# Mutation by mutation: a minibinder against a bacterial DUF3467 domain-containing protein

The target is a DUF3467 domain-containing protein from Bacteria.

Target sequence: MEQKARKVDIELGEKESEGIYSNLALITHTPSEFIIDFARVLPGLAKAKVYARIVMTPQHAKLLENALSENIRKYENRHGKIKVAGPEEKDIGFQVPKT

Starting binder: QNLNFRISFKFTVGGEEYYLQIIFFDATREDIVEVVKSMIEELIEEASEDDDYDEEEASEALQALLNAYKFLSTDEEEVEALEALVEKFINQ

A model of the two together, with the target as the first chain:
């Protein structure tokens, strides 16, 4: 029984254990925060619904990036390279500072 | 058939600049096109109804979204209609 919040246990609620399928992400930042929205395109309705909004400090976002990259590297070591690019991966926008 | 597609643009809220990236994971071209069109229409509606929107910034976001729509869409009549809608808003 979870008796006290003083013990560091990781608990996954019953609804959260089902997970959320996400095929759309929106990432933005301010000087003080990164905001990551996980959303799902609703087929046939031309709409998207945000199911989770994650707000974190820039330091935490960078640490998350590093951890995810490491996890992906370990996955690829066991299972082979992840194919990422479809034939039309494109970055379209204005004032994108890329070289 | 399925695409990974990214749209990047800037907008301002309350005097702070935001860089927004919208990333579609493994979605059909048709689904992406329809969502982008809906985003354009909703942005025009919101910018027309809210005096706090920066009209120049809304115009920049609309142009970026329209460029993505034109890149993805194969329906020339819809492209022309959406271009006209965006141009009408921008030229007001």
């Amino acid at each position: 029984m979870e008796q006290k919040a003083r013990k560091v246990d990781i608990e996954l609620g019953e609804k959260e254990s089902e997970g959320i399928y996400s095929n759309l992400a929106l990432i933005t930042h301010t000087p003080s925060e990164f905001i990551i929205d996980f959303a799902r395109v609703l087929p046939g309705l031309a709409k998207a619904k945000v199911y989770a909004r994650i707000v974190m400090t820039p330091q935490h976002a960078k640490l998350l990036e590093n951890a995810l990259s490491e996890n992906i590297r370990k996955y690829e070591n066991r299972h082979g390279k992840i194919k990422v690019a479809g034939p039309e991966e494109k970055d379209i926008g204005f004032q994108v500072p890329k070289t | 058939q399925n695409l990974n597609f990214r749209i990047s643009f800037k907008f301002t809220v309350g005097g702070e600049e935001y860089y927004l990236q919208i990333i579609f994971f493994d979605a059909t071209r048709e689904d992406i096109v329809e969502v982008v069109k809906s985003m354009i229409e909703e942005l025009i509606e919101e910018a027309s109804e809210d005096d706090d929107y920066d009209e120049e910034e809304a115009s920049e976001a609309l142009q970026a979204l329209l460029n993505a729509y034109k890149f993805l869409s194969t329906d020339e009549e819809e492209v022309e209609a959406l271009e006209a809608l965006v141009e009408k808003f921008i030229n007001q």

Nothing here was measured at the bench: the structures and the effects on binding are all computational predictions.

## 1. Phe5Val

This mutation swaps a large aromatic for a small branched side chain on the binder's first strand. By the score it is level with the starting design, which therefore stays as the incumbent. Phe5 rests against the target's Lys90 and Ile92, while Val5 only grazes them. The neighboring binder residue Ile7 picks up contact with Ile92, but Ser8 loses its hydrogen bond to the target's Asp91. The likely reading is that Ile7 makes up for some of the bulk lost at position 5.

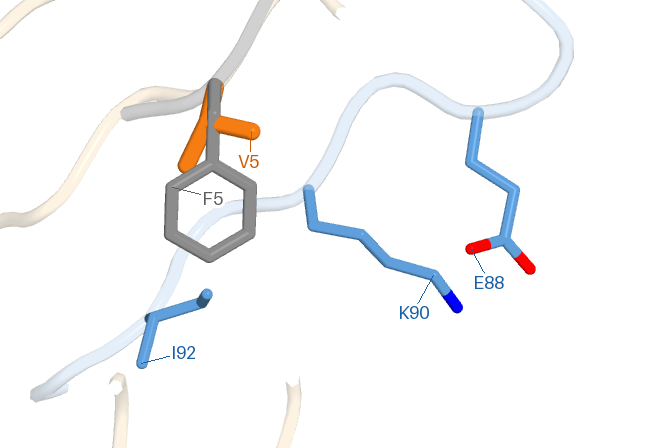
Close-up of Phe5Val, with the old side chain in gray, the new one in orange and the target's Glu88, Lys90 and Ile92 in blue. Each close-up shows one of several predicted models, with close polar atoms joined by dashes; a bond that most other predictions lack is treated as absent in the text.

## 2. Arg6Lys + Lys10Pro + Phe25Met

Two mutations fall on strand 1 and one on strand 2. Predicted affinity is essentially unchanged, so the incumbent holds. Arg6 forms a salt bridge with the target's Asp91 and pairs backbone to backbone with Ile92. Lys6 keeps the positive charge and bridges both Glu89 and Asp91, but that backbone pairing is no longer seen. Pro10 now touches Phe94, which Lys10 hardly reached. Met25 keeps Phe25's backbone pairing with Asn23 and its contact with Leu24, giving up only Ala25. The even result probably reflects how closely the new residues at 6 and 25 match the old ones in charge and greasiness.

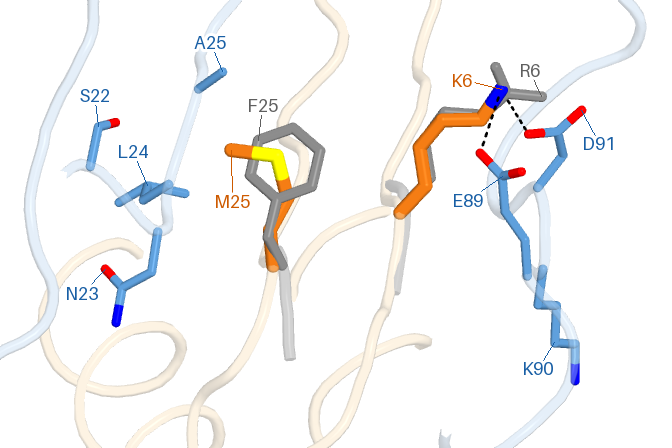
Close-up of Phe25Met and Arg6Lys, with the target's Ser22, Asn23, Leu24, Ala25, Glu89, Lys90 and Asp91.

## 3. Tyr18Ile + Phe24Glu + Val35Ile

The first two positions are on strand 2 and the third is on helix 1. Together these mutations are predicted to diminish binding, and the incumbent is kept. In it, Tyr18 sits against the target's Thr30, Phe24 covers Leu24 and Val41, and Val35 also touches Val41. The model of the triple mutant is too uncertain to show what replaces those contacts. Phe24Glu is a plausible culprit, since it would set a negative charge against two greasy target residues, but nothing here separates it from the other two.

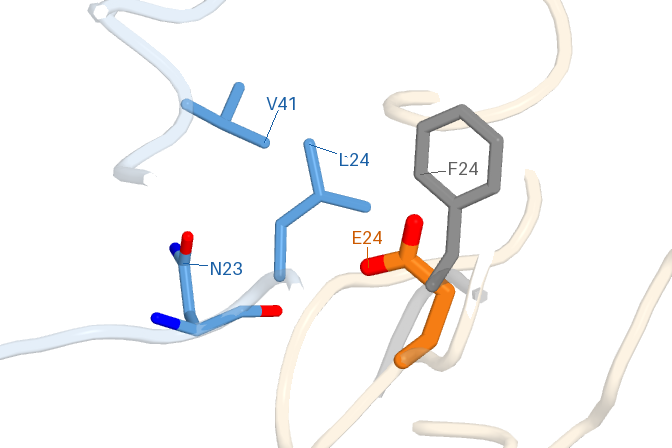
Close-up of Phe24Glu, with the target's Asn23, Leu24 and Val41.

## 4. Phe5Met + Tyr19Thr + Ala64Trp

This set spans strand 1, strand 2 and helix 2. It makes a poorer predicted binder, so the incumbent remains. Before the change, Phe5 lies on Lys90 and Ile92, Tyr19 covers the target's His29 while its backbone hydrogen-bonds to Thr28, and Ala64 touches Phe94. The new arrangement can't be read reliably. Threonine is much smaller than tyrosine and has no ring to lay over His29, which may be part of the problem. Trp64 could equally be too big for its spot, and the trial can't tell these apart.

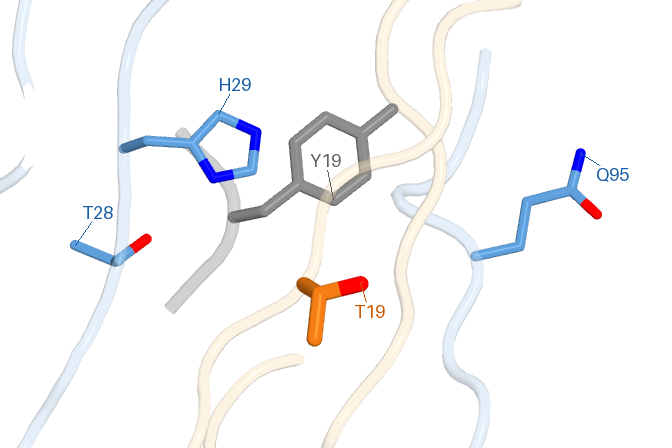
Close-up of Tyr19Thr, with the target's Thr28, His29 and Gln95.

## 5. Leu3Arg + Gln21Trp + Glu60Leu

Here the mutations sit on strand 1, strand 2 and helix 2. The combination is inferior by the score and is not carried forward. Leu3 makes only marginal contact with the target's Glu88, so little is at stake there. Gln21 pairs through its backbone with Ile27, in the middle of the strand-to-strand contact, and Glu60 leans on Phe94. The mutant's contacts are not modelled with confidence. Tryptophan is far bulkier than glutamine and may disturb the strand, though that is a guess about one of three simultaneous changes.

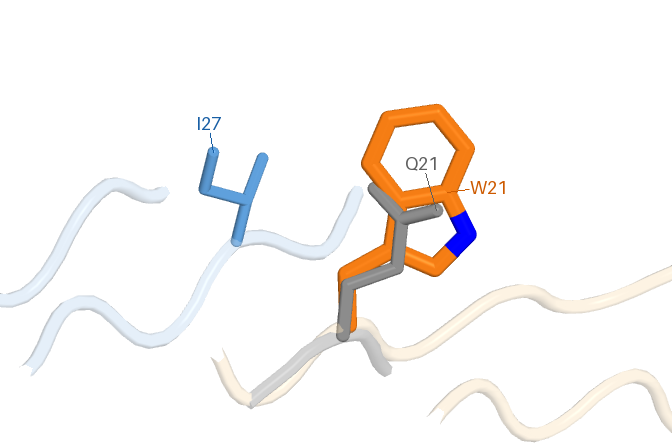
Close-up of Gln21Trp, with the target's Ile27.

## 6. Phe25Gln + Glu34Asp + Val35Ala

One strand 2 position and two on helix 1 change together. Predicted affinity is lower, and the incumbent stays. Phe25 spreads over the target's Asn23, Leu24 and Ala25; Glu34 touches Ala46, and Val35 touches Val41. All three replacements are shorter or more polar, and their final positions are uncertain. Lost greasy contact is the likely common thread: glutamine is a poor match for Leu24 and Ala25, and alanine offers Val41 less surface than valine. How much each contributes is unknown.

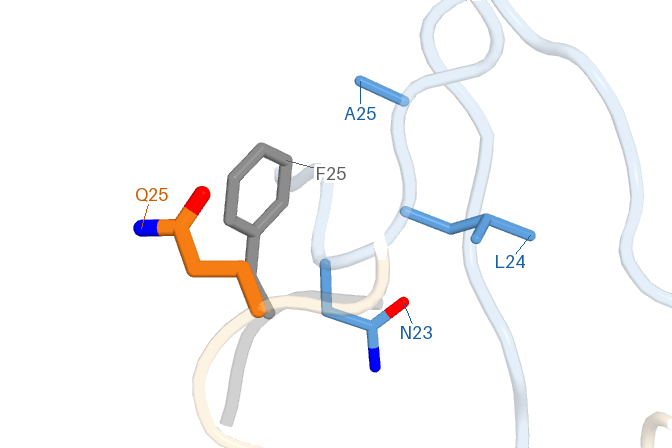
Close-up of Phe25Gln, with the target's Asn23, Leu24 and Ala25.

## 7. Leu20Arg

A greasy residue on strand 2 becomes a long, positively charged one. This single mutation is predicted to boost binding, and it becomes the new incumbent. Leu20 sits against the target's Leu26. Arg20 leaves that contact and reaches Thr28 instead, touching it and hydrogen-bonding to it. Nearby, binder residues Glu16 and Tyr18 gain contact with Thr30 and Thr28, and Tyr19's backbone now pairs with His29 rather than Thr28. The gain probably comes from polarity: arginine can hydrogen-bond to a threonine, and leucine's side chain cannot.

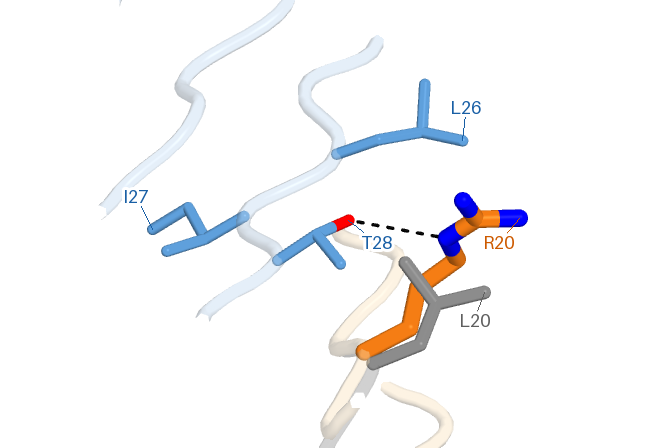
Close-up of Leu20Arg, with the target's Leu26, Ile27 and Thr28.

## 8. Tyr19Met + Arg20His + Phe25Asn

All three mutations are on strand 2, and one of them replaces the new arginine. The result is far inferior by the score, so the incumbent is untouched. It gives up Tyr19 against the target's His29, Arg20 with its hydrogen bond to Thr28, and Phe25 over Asn23, Leu24 and Ala25. No trustworthy picture of the new contacts emerges. Asn25 is small and polar where the target offers Leu24 and Ala25, a probable mismatch, but the large drop belongs to the set and not to any one member.

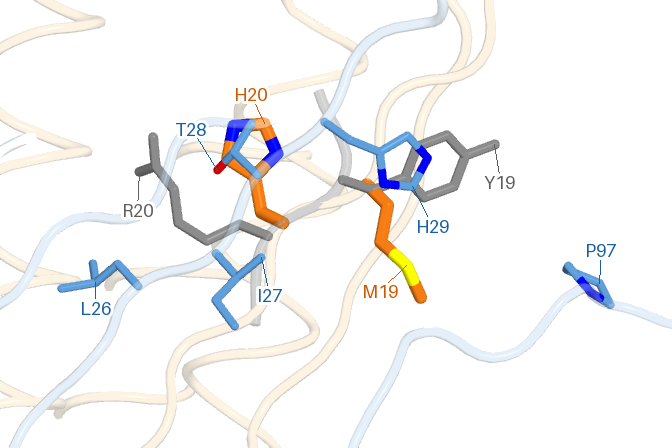
Close-up of Tyr19Met and Arg20His, with the target's Leu26, Ile27, Thr28, His29 and Pro97.

## 9. Ile23Val

This is a trim of one carbon on strand 2. It comes out neutral in the predictions, and the incumbent continues. Ile23 pairs backbone to backbone with the target's Ala25 and also rests its side chain on Ala25 and Ile27. Val23 keeps the pairing but loses the side-chain contacts. The backbone link may matter more here than the last bit of side chain.

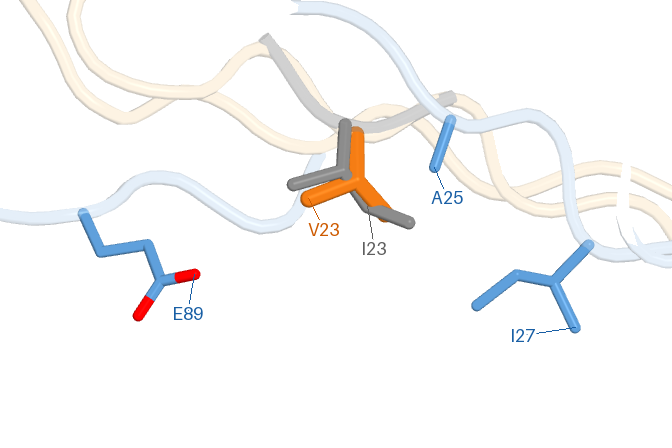
Close-up of Ile23Val, with the target's Ala25, Ile27 and Glu89.

## 10. Glu60Phe

On helix 2, a charged residue gives way to an aromatic one. Binding is predicted to stay about where it was, so the mutation is not adopted. Glu60 lies against the target's Phe94, and Phe60 does the same. Two aromatic rings might look like an obvious upgrade, yet the contact partner is unchanged and the score barely responds. The contacts don't say why the extra greasy surface earns nothing.

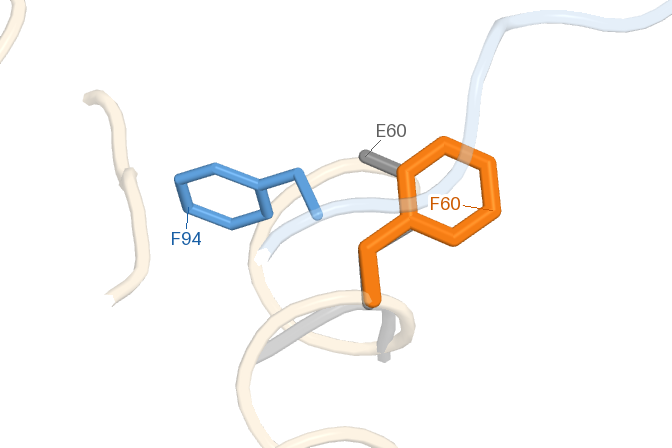
Close-up of Glu60Phe, with the target's Phe94.

## 11. Phe25Met + Glu42Asp + Phe71Glu

These positions lie on strand 2, helix 1 and helix 2. The trio is a better predicted binder and takes over as the incumbent. Met25 again keeps the backbone pairing with the target's Asn23 and the contact with Leu24. Glu42 has no steady partner, whereas Asp42 forms a salt bridge with Lys47. Phe71 rests on Ile92; Glu71 still does, and adds a salt bridge with Lys90. Against that, Ser38 loses its hydrogen bond to the backbone of Ala46. Two new pairings of opposite charge are the likeliest source of the gain, but the three mutations were never tested apart.

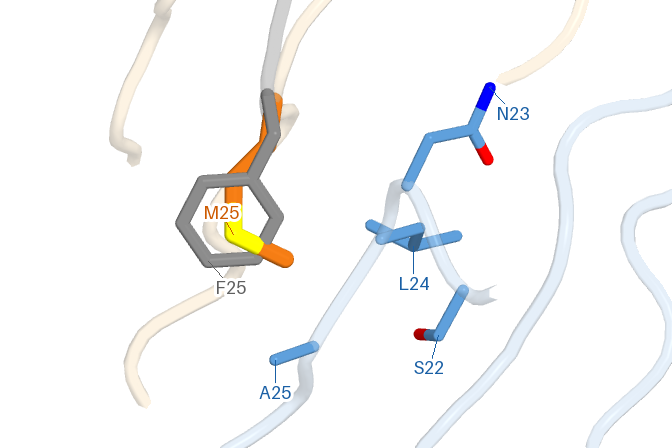
Close-up of Phe25Met, with the target's Ser22, Asn23, Leu24 and Ala25.

## 12. Phe9Asp + Gln21Met + Asp31Ser

Strand 1, strand 2 and the start of helix 1 each change. The set is expected to hurt binding badly, and the incumbent survives. Phe9 has no steady contact to lose, and Asp9 just brushes the target's Phe94. Met21 preserves the backbone pairing with Ile27. Ser31 still touches Val41 but no longer hydrogen-bonds to the backbone of Gly44, as Asp31 does. Elsewhere, Arg20 loses its hydrogen bond to Thr28 and Glu71 its contact with Ile92. A charge placed beside aromatic Phe94 may contribute, but the visible contacts hardly account for so large a fall.

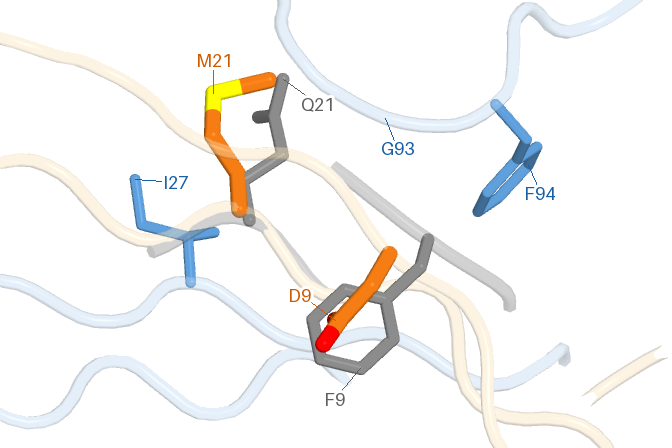
Close-up of Gln21Met and Phe9Asp, with the target's Ile27, Gly93 and Phe94.

## 13. Phe5Tyr + Arg20Glu + Glu71Asn

Strand 1, strand 2 and helix 2 are altered at once. This version is predicted to bind less well, so the incumbent stays. Tyr5 keeps contact with the target's Ile92 but not Lys90. Glu20 only skims the region where Arg20 hydrogen-bonds to Thr28, and Asn71 loses the salt bridge with Lys90. The backbone pairings of Arg6 and Ser8 with the Lys90 to Ile92 stretch also disappear, while Asp26 gains hydrogen bonds to Tyr21 and Asn23 of the target. One probable factor is that neutral asparagine cannot form a salt bridge with Lys90, though its share of the loss is unknown.

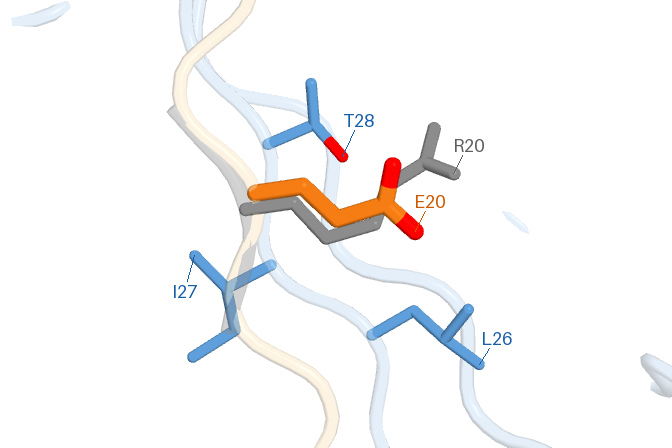
Close-up of Arg20Glu, with the target's Leu26, Ile27 and Thr28.

## 14. Ala27Val

A small residue near the end of strand 2 gains two carbons. That alone is predicted to strengthen binding, and the mutant becomes the incumbent. Ala27 is only in glancing contact with the target's Asn23. Val27 settles properly against Asn23 and reaches Val41 as well. The inference is simple: a larger greasy side chain finds a greasy partner that alanine is too short to meet.

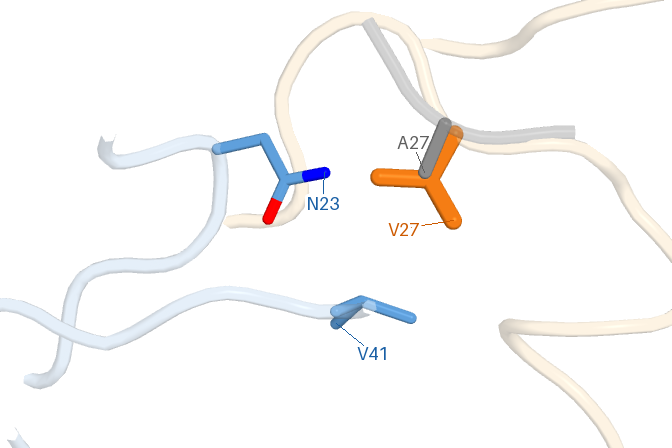
Close-up of Ala27Val, with the target's Asn23 and Val41.

## 15. Phe9Tyr + Met25Glu + Glu34Asp

The mutations fall on strand 1, strand 2 and helix 1. Predicted affinity is much lower, and the incumbent is retained. Tyr9 actually makes firmer contact with the target's Phe94 than Phe9 does. Glu25 keeps the backbone pairing with Asn23 but loses the side-chain contact with Asn23 and Leu24. Asp34, one carbon shorter than Glu34, scarcely meets Ala46. Placing a charge where Met25 sat against Leu24 is the most likely cost, although the trial doesn't isolate it.

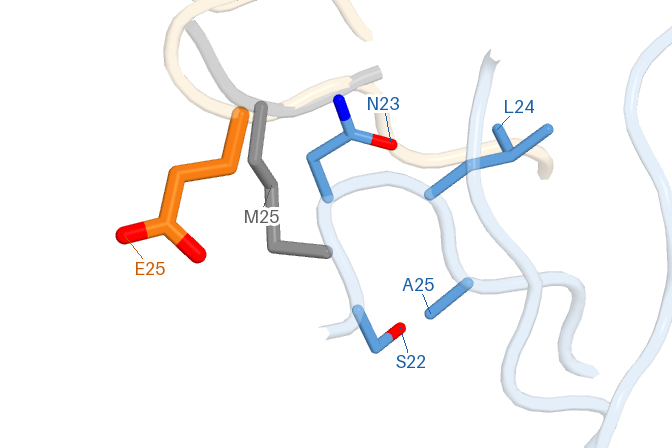
Close-up of Met25Glu, with the target's Ser22, Asn23, Leu24 and Ala25.

## 16. Ser38Thr

This helix 1 mutation adds one methyl group. The score hardly moves, and the incumbent remains in place. Ser38 just meets the target's Ala46, while Thr38 makes a hydrogen bond to that residue's backbone. Meanwhile, the binder's Val35 loses its contact with Val41. The new hydrogen bond and the lost greasy contact may roughly cancel.

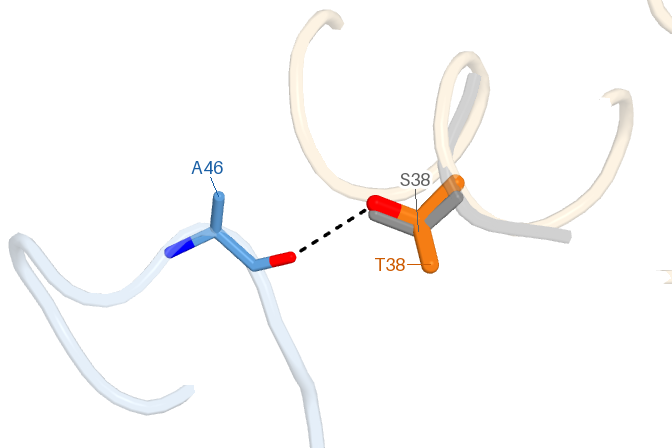
Close-up of Ser38Thr, with the target's Ala46.

## 17. Ile23Val

The strand 2 trim from trial 9 returns, now on an improved background. Once more it makes no real difference to predicted binding, and the incumbent keeps isoleucine. Val23 maintains the backbone pairing with the target's Ala25 and, this time, the side-chain contact with it too; only the touch on Ile27 is lost. Since valine and isoleucine are both greasy and similar in shape, the position probably tolerates either.

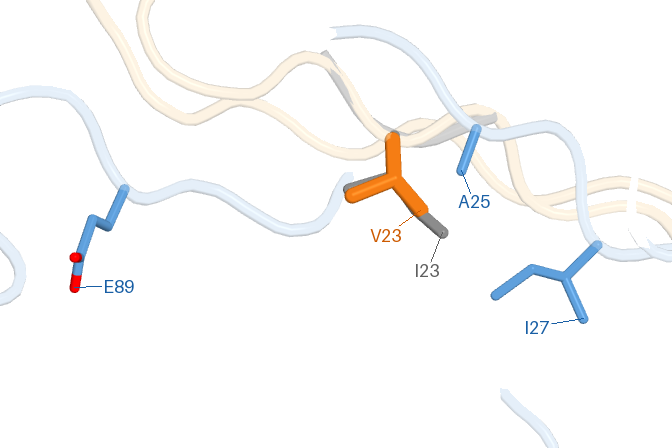
Close-up of Ile23Val on the later background, with the target's Ala25, Ile27 and Glu89.

## 18. Leu3Pro + Tyr19Arg + Asp31Tyr

Strand 1, strand 2 and helix 1 are hit together. The outcome is a far poorer predicted binder, so the incumbent stands. Pro3 loses Leu3's contact with the target's Pro87. Arg19 keeps the backbone pairing and contact with His29 but gives up Phe94. Tyr31 gains Ala46 and a hydrogen bond to the backbone of Lys47, at the price of Asp31's hydrogen bond to the backbone of Gly44. Around it, Phe24 and Val35 lose Val41, and Glu34 loses Ala46. Bulky Tyr31 may be pushing those neighbors out of place, but the other two mutations could also be to blame.

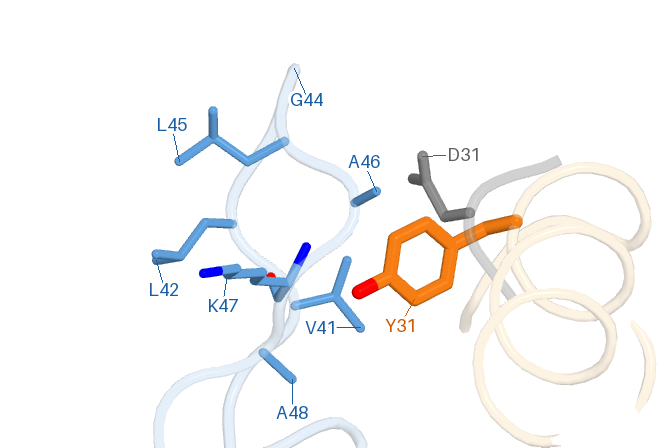
Close-up of Asp31Tyr, with the target's Val41, Leu42, Gly44, Leu45, Ala46, Lys47 and Ala48.

## 19. Arg6Lys + Glu17Asp + Glu34Leu

Strand 1, strand 2 and helix 1 change in this set. It is superior by the score and replaces the incumbent. Lys6 keeps a salt bridge with the target's Glu89 but loses the one with Asp91, along with Arg6's backbone pairings with Lys90 and Ile92. Asp17 stays as peripheral as Glu17 was. Leu34 touches Gly44 as well as Ala46, which Glu34 already met. A greasy side chain suits Ala46 better than a charged one, so Leu34 may well drive the gain, but this remains unproven because the three arrive together.

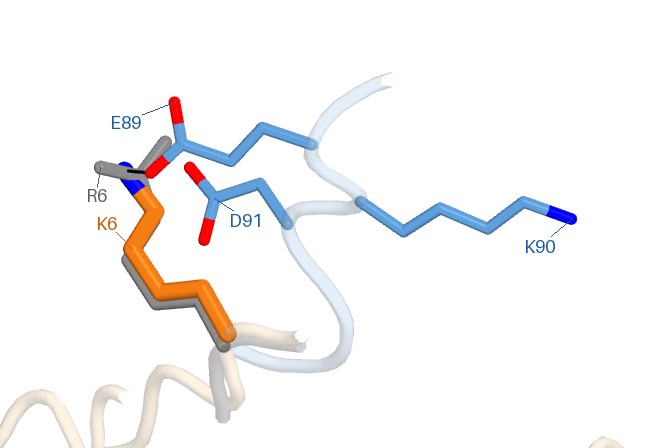
Close-up of Arg6Lys, with the target's Glu89, Lys90 and Asp91.

## The overall best

The design from trial 19 is the best of the run, and it is predicted to bind far better than the starting one. It carries Arg6Lys, Glu17Asp, Leu20Arg, Phe25Met, Ala27Val, Glu34Leu, Glu42Asp and Phe71Glu.

Final binder: QNLNFKISFKFTVGGEDYYRQIIFMDVTREDIVLVVKSMIEDLIEEASEDDDYDEEEASEALQALLNAYKELSTDEEEVEALEALVEKFINQ

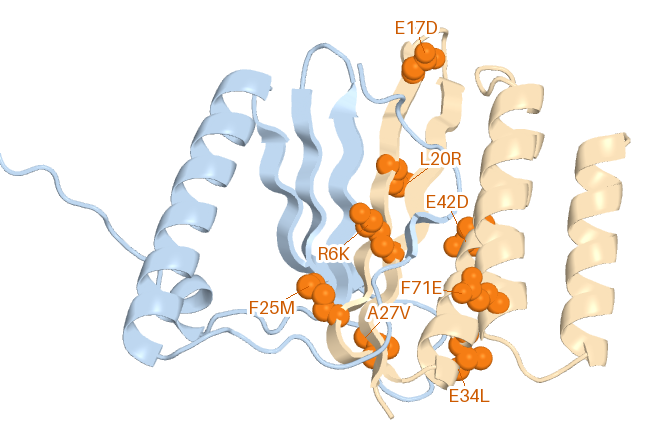
The whole final complex, with the target in pale blue, the binder in pale orange and the side chains that differ from the start as orange spheres.

## What this target wants from a binder

The predictions favor a binder whose second strand pairs with the target's Asn23 to His29 stretch. Gln21, Ile23 and Met25 hold that pairing through their backbones. Position 20 favors arginine, which reaches Thr28; leucine is weaker there on its own, and histidine and glutamate appear only in losing sets. Position 23 accepts isoleucine or valine. Position 25 seems to want a greasy side chain: phenylalanine and methionine both serve, while glutamine, asparagine and glutamate all turn up in sets that lose. Valine at 27 is a clear predicted gain, because it meets Val41. Tyrosine at 19 is best left alone, since threonine, methionine and arginine all come with losses, though never tested singly.

On the first strand, position 6 wants a positive charge facing Glu89 and Asp91, and lysine or arginine will do. Position 5 tolerates valine in place of phenylalanine.

On the helices, the target's Lys47 and Lys90 invite negative charge, supplied here by Asp42 and Glu71. Leucine at 34 looks suited to Gly44 and Ala46, whereas aspartate there appears only in losing sets. Asp31, which hydrogen-bonds to the backbone of Gly44, is worth keeping, as both sets that replace it fall far behind. More aromatic surface at position 60 brings no predicted benefit.

The main things to avoid are charged or polar side chains against Leu24 and Val41, and changing several interface residues at once. Most such sets lose, and even the winning ones leave it unclear which mutation deserves the credit.